Client: One residue stands out on this target: Trp113, a broad, greasy tryptophan with Phe156 and Phe157 close by. Acids (Glu66, Asp67, Glu77) and a base, Arg39, lie elsewhere on the site. The protein is an Immunity protein 30 domain-containing protein from Clostridiaceae, and the binder is a 68-residue minibinder.
Target: MDYSLNSIEQCLQIMDKMKLMCNEDDDIEIFDEALYKVRTEADMSAIERLCNILDDKTEGPCSAMEDILNTIFYISEKYKQLEQGIYIFLSNSYKMIKYAVDWYEMFHRMVLWTPNLYEYYISAIKRLDKQNLEILLHTLHNIKKEDIEKDNGKNFFEEKVDFIIKSIK
Starting binder: PEEDVEELRDFLDRVIKGEIQFNFPQVHKFVEQAKENPELLEVIKEYAEESGFIFVQILYYYVLYKLR

Backbone model:
Amino acid sequence: MDYSLNSIEQCLQIMDKMKLMCNEDDDIEIFDEALYKVRTEADMSAIERLCNILDDKTEGPCSAMEDILNTIFYISEKYKQLEQGIYIFLSNSYKMIKYAVDWYEMFHRMVLWTPNLYEYYISAIKRLDKQNLEILLHTLHNIKKEDIEKDNGKNFFEEKVDFIIKSIK
Amino acid sequence: PEEDVEELRDFLDRVIKGEIQFNFPQVHKFVEQAKENPELLEVIKEYAEESGFIFVQILYYYVLYKLR
Repeated sequence: MDYSLNSIEQCLQIMDKMKLMCNEDDDIEIFDEALYKVRTEADMSAIERLCNILDDKTEGPCSAMEDILNTIFYISEKYKQLEQGIYIFLSNSYKMIKYAVDWYEMFHRMVLWTPNLYEYYISAIKRLDKQNLEILLHTLHNIKKEDIEKDNGKNFFEEKVDFIIKSIK
Repeated sequence: PEEDVEELRDFLDRVIKGEIQFNFPQVHKFVEQAKENPELLEVIKEYAEESGFIFVQILYYYVLYKLR
């Protein structure tokens, strides 16, 4: 099977084709090569495309989807547009809850882990339409509840979520 | 142990310079190594704090989360 990775569009198409890692021709090394080119060469328009590739049904290593999320932050930081990159991602909340709920939630955990992202995250949230804001608030609420259910005795995300909720009002 | 630390520093230096890409398979390797060598976590922390790059900071907190 021949793959061409000469353009960003071809790379994104190959990633989308191979994302489930459950077909005979799916290849994690080709997927990673395509993602490398996207990370190094794509502009901010790739972020929405990357949101479409995230998928909870992947049978491949979790690292493939984690690398997509990290690439969104990497591209945004490279262009010094962290707020805009986060805004683009959050503006696609309404789609991702249909096929990538787990990875959508992981994005929020990655932001909550990283205090230096808070100012960009809060600013992006304030720009959201009502539909995507409601999805985001529901997701943050679920992160708090899941944190309580874990038997580590520590509310790792509760104070972080509460701070974000307070800051966006 | 010392070889693992030098390997990690070289990796992070090159990723920050844009010479090689950062990827989660390599991150998962560092998580496993850090379970046996806490110095690796201190190196990642050092780079997260000194470089100012968000993607390195995300790495540090991801490793902390996996080691908790």

Consultant: Structures and binding effects alike are computed, taken from a prediction model's own judgement of the interface; nothing here is measured. Each trial is compared with the running best and replaces it only if predicted to be better.

Client: Trial 1 makes two mutations in the starting binder: phenylalanine 22 to tyrosine, in a loop, and isoleucine 54 to proline, in helix 4. What happens?

Consultant: Together they are predicted to be deleterious, so the start remains the running best. Phe22 packs against the target's Asn70 and its backbone hydrogen-bonds to Arg39. Ile54 packs on Glu77, Asn116 and Leu117, with a backbone hydrogen bond to Glu77. The variant has no reliably modelled pose, so its contacts can't explain the result. Proline's rigidity and missing backbone N–H may contribute.

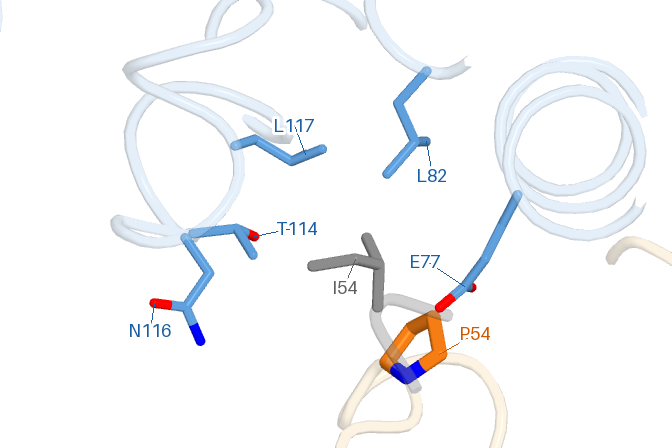
Isoleucine 54 to proline, laid onto the earlier design's pose: old side chain gray, new one orange, and the target's Glu77, Leu82, Thr114, Asn116 and Leu117 blue. Each close-up shows one of several predicted models, with close polar atoms joined by dashes; the discussion ignores those that don't recur across predictions.

Client: Trial 2 takes glutamine 21 to phenylalanine, in the loop, and tyrosine 65 to tryptophan, in helix 4. How does the pair fare?

Consultant: It is predicted to boost binding by a large margin, and becomes the running best. Gln21 touches only the target's Tyr36; Phe21 also covers Arg39, Thr40 and Tyr74. Tyr65 packs on Trp113 and Phe157, while Trp65 adds Met106, Arg109 and Phe156. Larger aromatic surfaces probably suit this greasy ground, though the two mutations can't be credited separately.

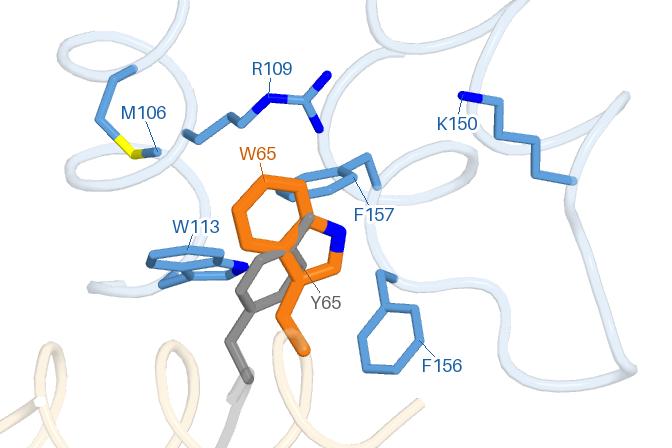
Tyrosine 65 to tryptophan, with the target's Met106, Arg109, Trp113, Lys150, Phe156 and Phe157.

Client: In trial 3, phenylalanine 22 goes to threonine and phenylalanine 24, at helix 2, goes to methionine. Is that an improvement?

Consultant: No, the pair is predicted to be strongly damaging, and the running best stands. Phe22 packs on Asn70, whereas Thr22 only grazes Arg39 and Asp67. Met24 keeps Ser63, Glu66, Asp67 and the backbone bond to Asp67, but loses Met110. The likely reason is lost hydrophobic bulk, from one position or both.

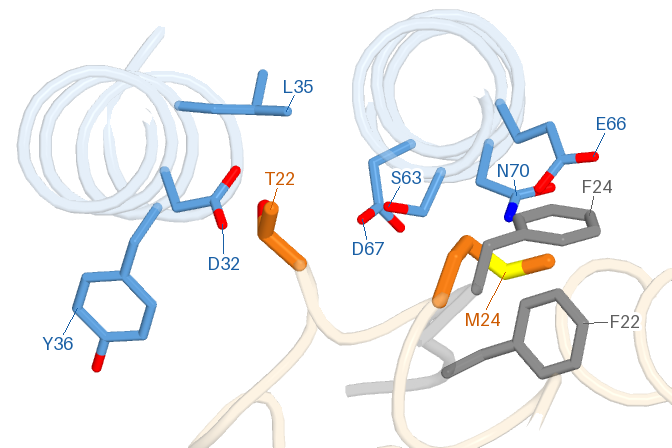
Phenylalanine 24 to methionine and phenylalanine 22 to threonine, with the target's Asp32, Leu35, Tyr36, Ser63, Glu66, Asp67 and Asn70.

Client: Trial 4 tries phenylalanine 21 to isoleucine and phenylalanine 24 to leucine. Do smaller greasy side chains serve?

Consultant: They are predicted to diminish binding greatly, and are not kept. Ile21 holds Tyr36 and Thr40 but gives up Arg39 and Tyr74. Leu24 keeps Asp67 and picks up Arg39, yet loses Ser63, Glu66, Met110 and its backbone bond. Neither replacement has an aromatic ring to cover the same area, which may be why the whole pose shifts.

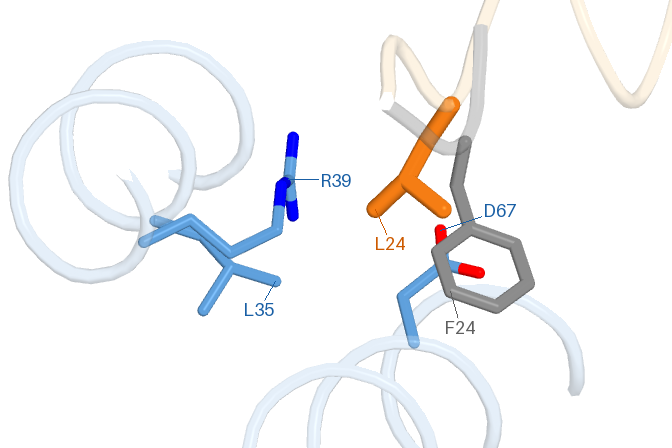
Phenylalanine 24 to leucine, the old binder laid onto the new pose, with the target's Leu35, Arg39 and Asp67.

Client: Trial 5 stays in helix 4: glutamine 57 to methionine and leucine 59 to alanine. What is the verdict?

Consultant: This pair is predicted to be advantageous, and it becomes the running best. The contacts don't explain why. Residue 57 lies lightly against Trp113, Thr114 and Pro115 both before and after, losing only a faint touch on Asn116, and residue 59 has no steady target contact in either form.

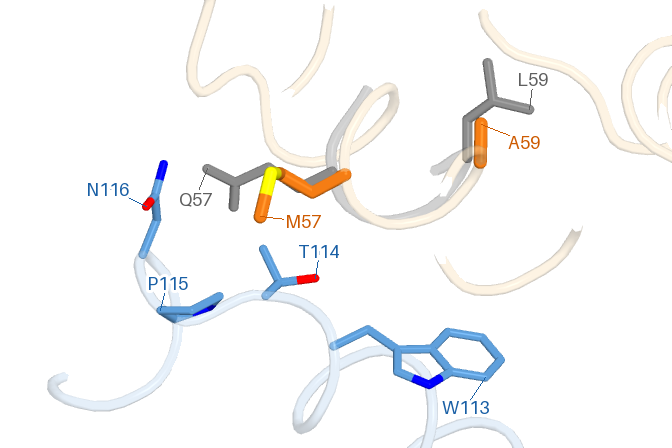
Glutamine 57 to methionine and leucine 59 to alanine, with the target's Trp113, Thr114, Pro115 and Asn116.

Client: For trial 6, helix 2 changes twice: phenylalanine 24 to tyrosine and histidine 28 to arginine. Better or worse?

Consultant: Far worse: the combination is predicted to be strongly deleterious, so it is dropped. Tyr24 keeps most of Phe24's contacts but no longer packs on Asp67. His28 packs on Cys62 and Ser63 and hydrogen-bonds to Glu66; Arg28 has a salt bridge with Glu66 instead, without that packing. The new charge pair perhaps doesn't repay the lost contact.

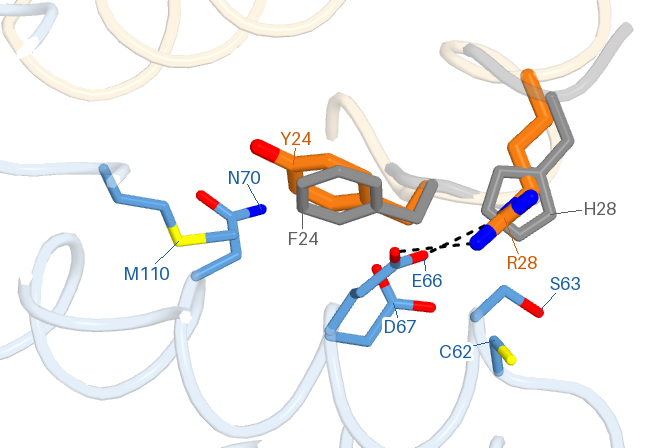
Phenylalanine 24 to tyrosine and histidine 28 to arginine, with the target's Cys62, Ser63, Glu66, Asp67, Asn70 and Met110.

Client: Trial 7 pairs phenylalanine 22 to alanine with arginine 68 to phenylalanine, in the loop at the chain's end. What do the predictions say?

Consultant: Binding is predicted to be greatly diminished, leaving the running best in place. Ala22 no longer packs on Asn70 and Tyr74, and its backbone bond moves from Tyr74 to Arg39. Arg68 has a salt bridge with Asp151 and packs on Phe156; Phe68 keeps neither, showing only a backbone bond to Lys154. An uncharged ring can't replace that salt bridge, a plausible part of the cost.

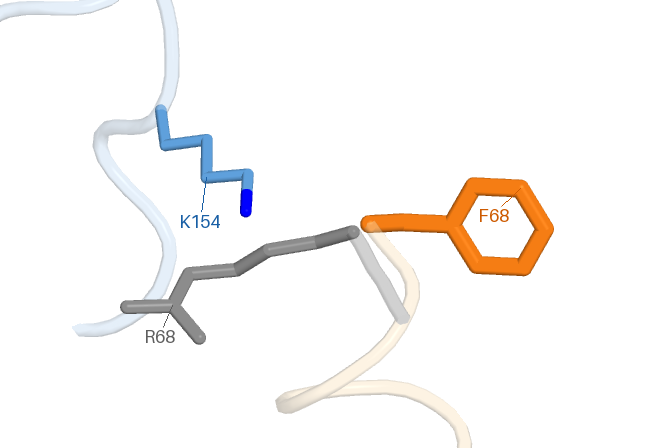
Arginine 68 to phenylalanine, the old binder laid onto the new pose, with the target's Lys154.

Client: In trial 8, phenylalanine 55, in helix 4, becomes isoleucine, and arginine 68 becomes serine. Is this tolerated?

Consultant: It is predicted to be severely damaging, and is set aside. Ile55 still meets Asn70 and Tyr74 but loses Phe73. Ser68 merely brushes Lys154, without the salt bridge to Asp151 or the packing on Phe156. The pose shifts too; losing a ring and a charge together is a reasonable suspicion.

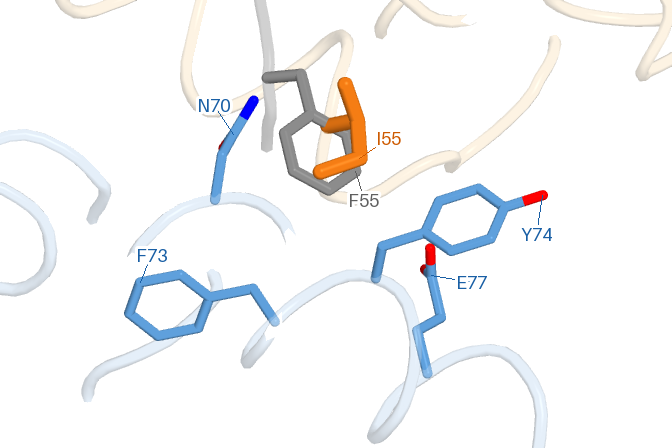
Phenylalanine 55 to isoleucine, with the target's Asn70, Phe73, Tyr74 and Glu77.

Client: Trial 9 adds rings to helix 4: methionine 57 to phenylalanine and leucine 64 to phenylalanine. Does that pay?

Consultant: The pair is predicted to be highly deleterious, so Met57 and Leu64 stay. Locally it looks harmless: Phe57 packs on Asn116, and residue 64 packs on Phe156 in both forms. Elsewhere, Phe22 loses its contacts with Tyr74, and His28 loses Cys62. Added bulk may disturb the fit, but the contacts don't settle it.

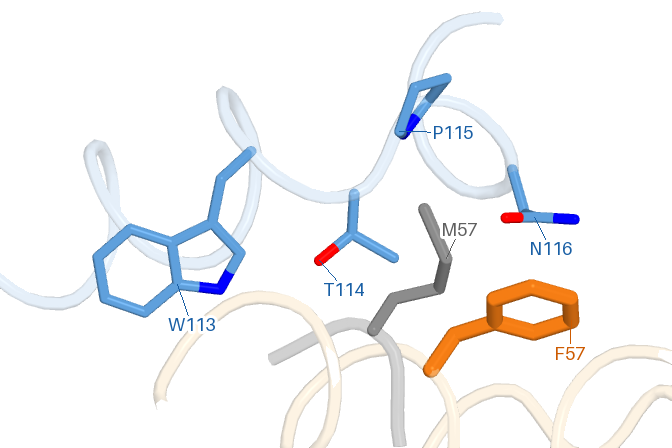
Methionine 57 to phenylalanine, with the target's Trp113, Thr114, Pro115 and Asn116.

Client: Trial 10 has phenylalanine 53, in a loop, going to tryptophan, and tyrosine 61, in helix 4, going to histidine. Any effect?

Consultant: The pair is predicted to be neutral, and the running best is unchanged. Phe53 only skims Glu77; Trp53 hydrogen-bonds to it and packs on Tyr74. Residue 61 packs on Trp113 either way, perhaps because histidine is aromatic too. The added contacts bring no predicted gain.

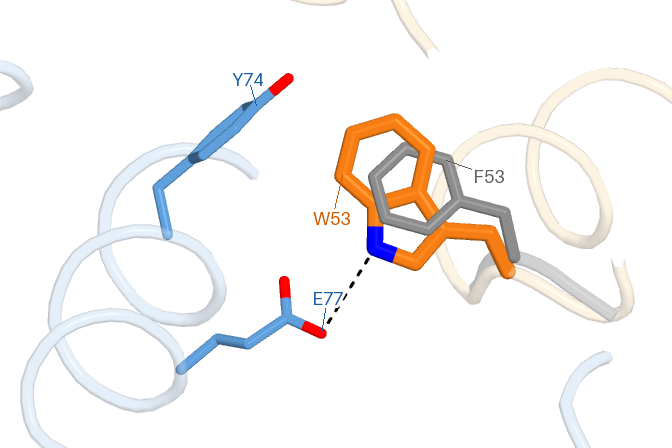
Phenylalanine 53 to tryptophan, with the target's Tyr74 and Glu77.

Client: Trial 11 swaps isoleucine 58 for threonine and tryptophan 65 for methionine, both in helix 4. Where does that lead?

Consultant: To a large predicted loss of binding; neither mutation is carried forward. Ile58 packs on Met110, while Thr58 makes only weak contact with Asn70, Trp113 and Thr114. Met65 keeps Trp113, Phe156 and Phe157 but gives up Met106 and Arg109. Less greasy surface is the likely theme, without saying which mutation costs more.

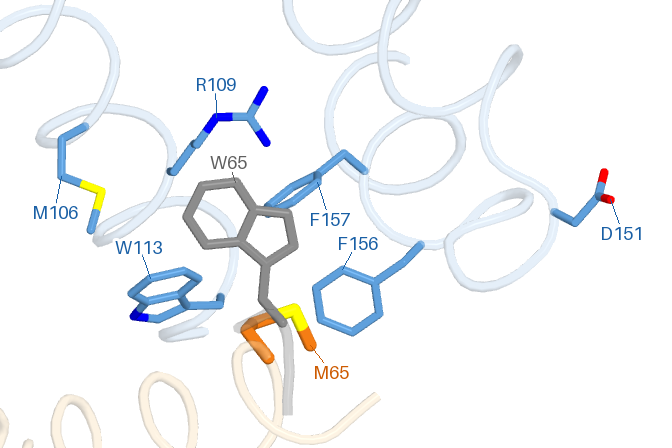
Tryptophan 65 to methionine, with the target's Met106, Arg109, Trp113, Asp151, Phe156 and Phe157.

Client: Trial 12 changes neighbors in the loop: phenylalanine 22 to leucine and asparagine 23 to glutamate. What is predicted?

Consultant: The two together are predicted to be beneficial, and make the new running best. Leu22 drops the packing on Asn70 and Tyr74 but keeps its backbone bond to Tyr74. Asn23 barely reaches Asp67 and Asn70, whereas Glu23 has a salt bridge with Arg39. That pairing of opposite charges may outweigh the lost packing, though no trial isolates it.

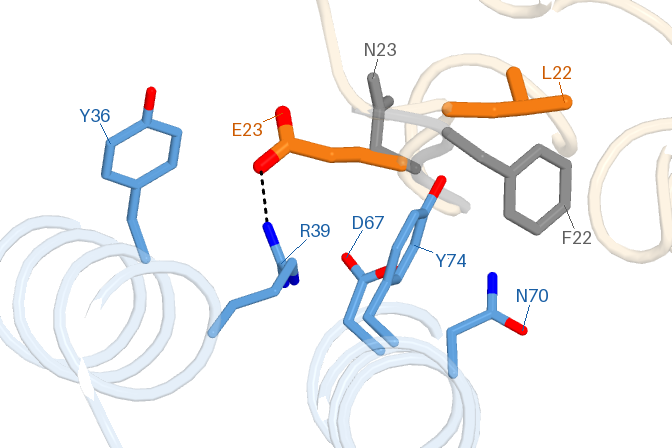
Phenylalanine 22 to leucine and asparagine 23 to glutamate, with the target's Tyr36, Arg39, Asp67, Asn70 and Tyr74.

Client: Trial 13 returns residue 22 from leucine to phenylalanine and takes tryptophan 65 to tyrosine. How does it compare?

Consultant: It is predicted to be much worse, so Leu22 and Trp65 remain. The backbone bond of residue 22 moves from Tyr74 to Asn70. Tyr65 holds Trp113, Phe156 and Phe157 but loses Met106 and Arg109, plausibly because its ring is smaller.

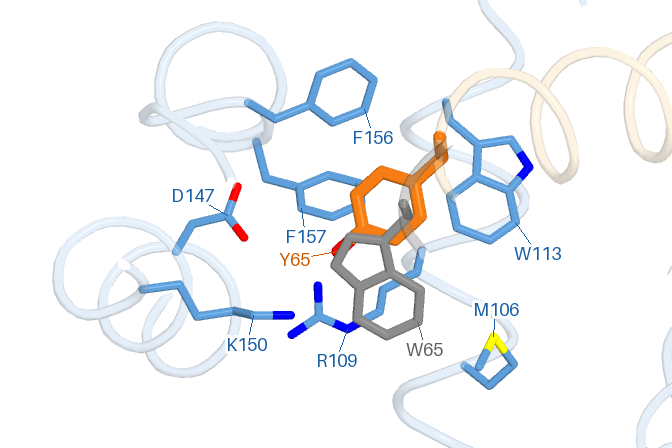
Tryptophan 65 to tyrosine, with the target's Met106, Arg109, Trp113, Asp147, Lys150, Phe156 and Phe157.

Client: Trial 14 is subtle: glutamate 23 to aspartate, and isoleucine 58 to leucine. Does it matter?

Consultant: Yes, the pair is predicted to be deleterious, though not drastically, and is not adopted. Asp23 loses the salt bridge with Arg39 and sits near the target's Asp67, where like charges should repel. Leu58 packs on Phe73 and Met110 just as Ile58 does, so its contacts show no cost.

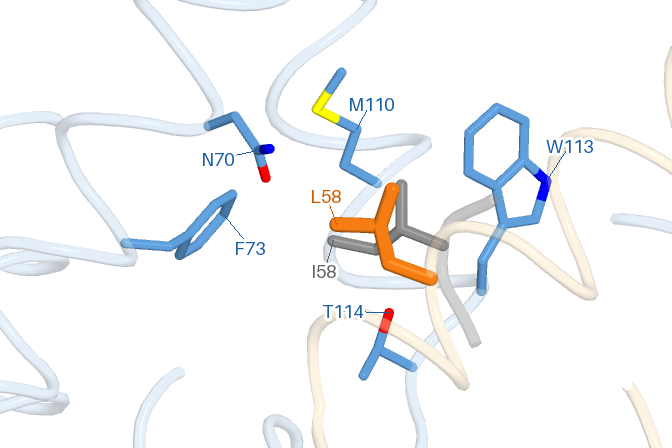
Isoleucine 58 to leucine, with the target's Asn70, Phe73, Met110, Trp113 and Thr114.

Client: In trial 15, glutamate 23 becomes glutamine and tryptophan 65 becomes phenylalanine. What follows?

Consultant: A severe drop in predicted binding, and the running best holds. Gln23, having no charge, can't form the salt bridge and only lightly touches Tyr36, Arg39 and Asp67. Phe65 again lacks Met106 and Arg109. Either loss could contribute.

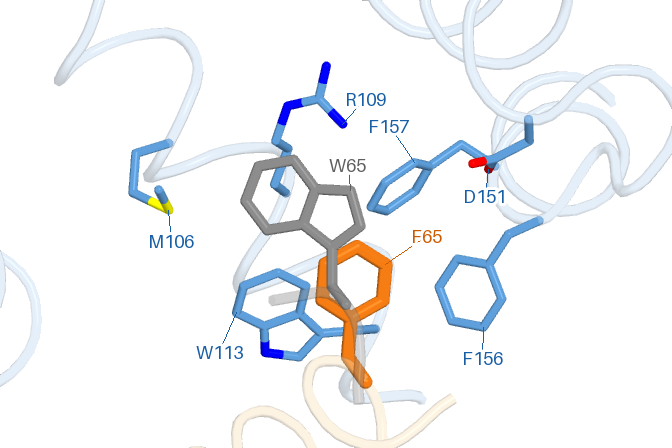
Tryptophan 65 to phenylalanine, with the target's Met106, Arg109, Trp113, Asp151, Phe156 and Phe157.

Client: Trial 16 puts aspartate at 23 once more, now with tyrosine 62, in helix 4, going to asparagine. Your reading?

Consultant: Strongly damaging, by prediction, so Glu23 and Tyr62 are retained. Tyr62 hydrogen-bonds to Glu66 and packs on it and on Trp113. The variant's pose is too uncertain to read contacts from; asparagine's lack of an aromatic ring may matter.

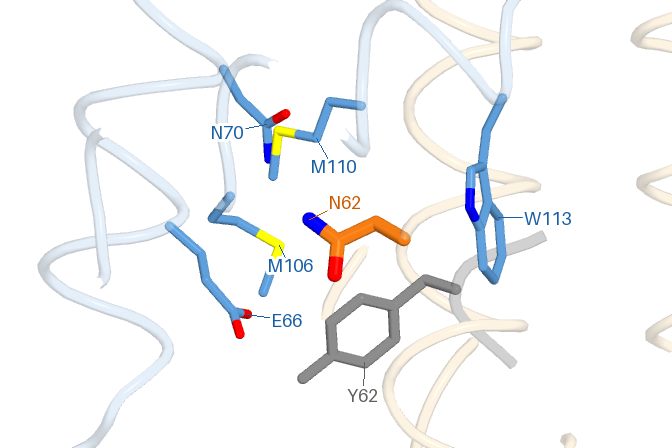
Tyrosine 62 to asparagine, with the target's Glu66, Asn70, Met106, Met110 and Trp113.

Client: Trial 17 takes phenylalanine 24 to arginine and isoleucine 54 to histidine. Could they help?

Consultant: They are predicted to be heavily deleterious, and the running best is untouched. Phe24 packs on Ser63, Glu66, Asp67, Asn70 and Met110, and Ile54 on Thr114 and Leu117. No trustworthy pose emerges for the variant. Both replacements are more polar, a possible reason given these partly greasy surroundings.

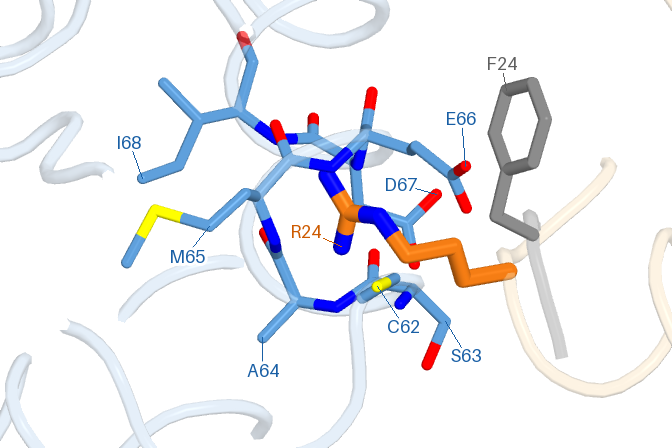
Phenylalanine 24 to arginine, laid onto the earlier design's pose, with the target's Cys62, Ser63, Ala64, Met65, Glu66, Asp67 and Ile68.

Client: Which design is the overall best, then?

Consultant: The one from trial 12, predicted to bind far better than the start. It carries Phe21, Leu22, Glu23, Met57, Ala59 and Trp65.
Final binder: PEEDVEELRDFLDRVIKGEIFLEFPQVHKFVEQAKENPELLEVIKEYAEESGFIFVMIAYYYVLWKLR

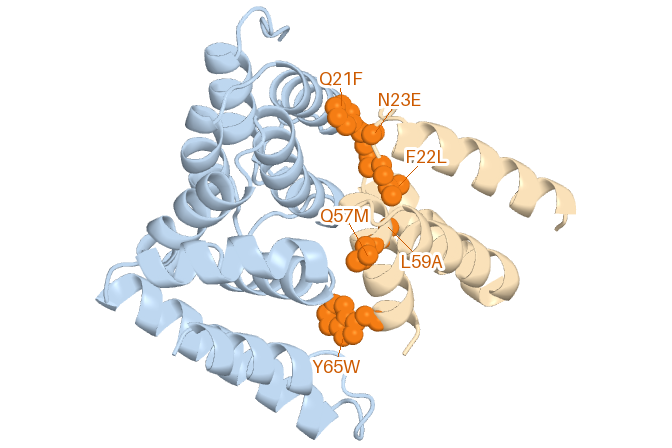
The whole final complex, target pale blue and binder pale orange, with the side chains that differ from the start as orange spheres.

Client: What does this target want from a binder?

Consultant: The predictions favor broad aromatics at two anchors: tryptophan at 65, over Trp113, Met106, Arg109 and the Phe156–Phe157 pair, and phenylalanine at 24, against Ser63 through Met110. Every replacement tried at either, once Trp65 was in place, came out worse, though always alongside another mutation. Phenylalanine at 21 and 55 and isoleucine at 54 and 58 also look worth keeping, on thinner evidence.

Charge needs placing with care. Glutamate at 23 suits Arg39, while the shorter aspartate and uncharged glutamine both appear in losing pairs. Arginine at 68 suits Asp151, and histidine at 28 and tyrosine at 62 suit Glu66. Leucine at 22 is favored only in company with Glu23, and the benefit of Met57 with Ala59 remains unexplained. Avoid trimming the aromatic anchors, putting arginine at 24, or assuming that an extra contact means better predicted binding: Trp53 gains contacts without any predicted benefit.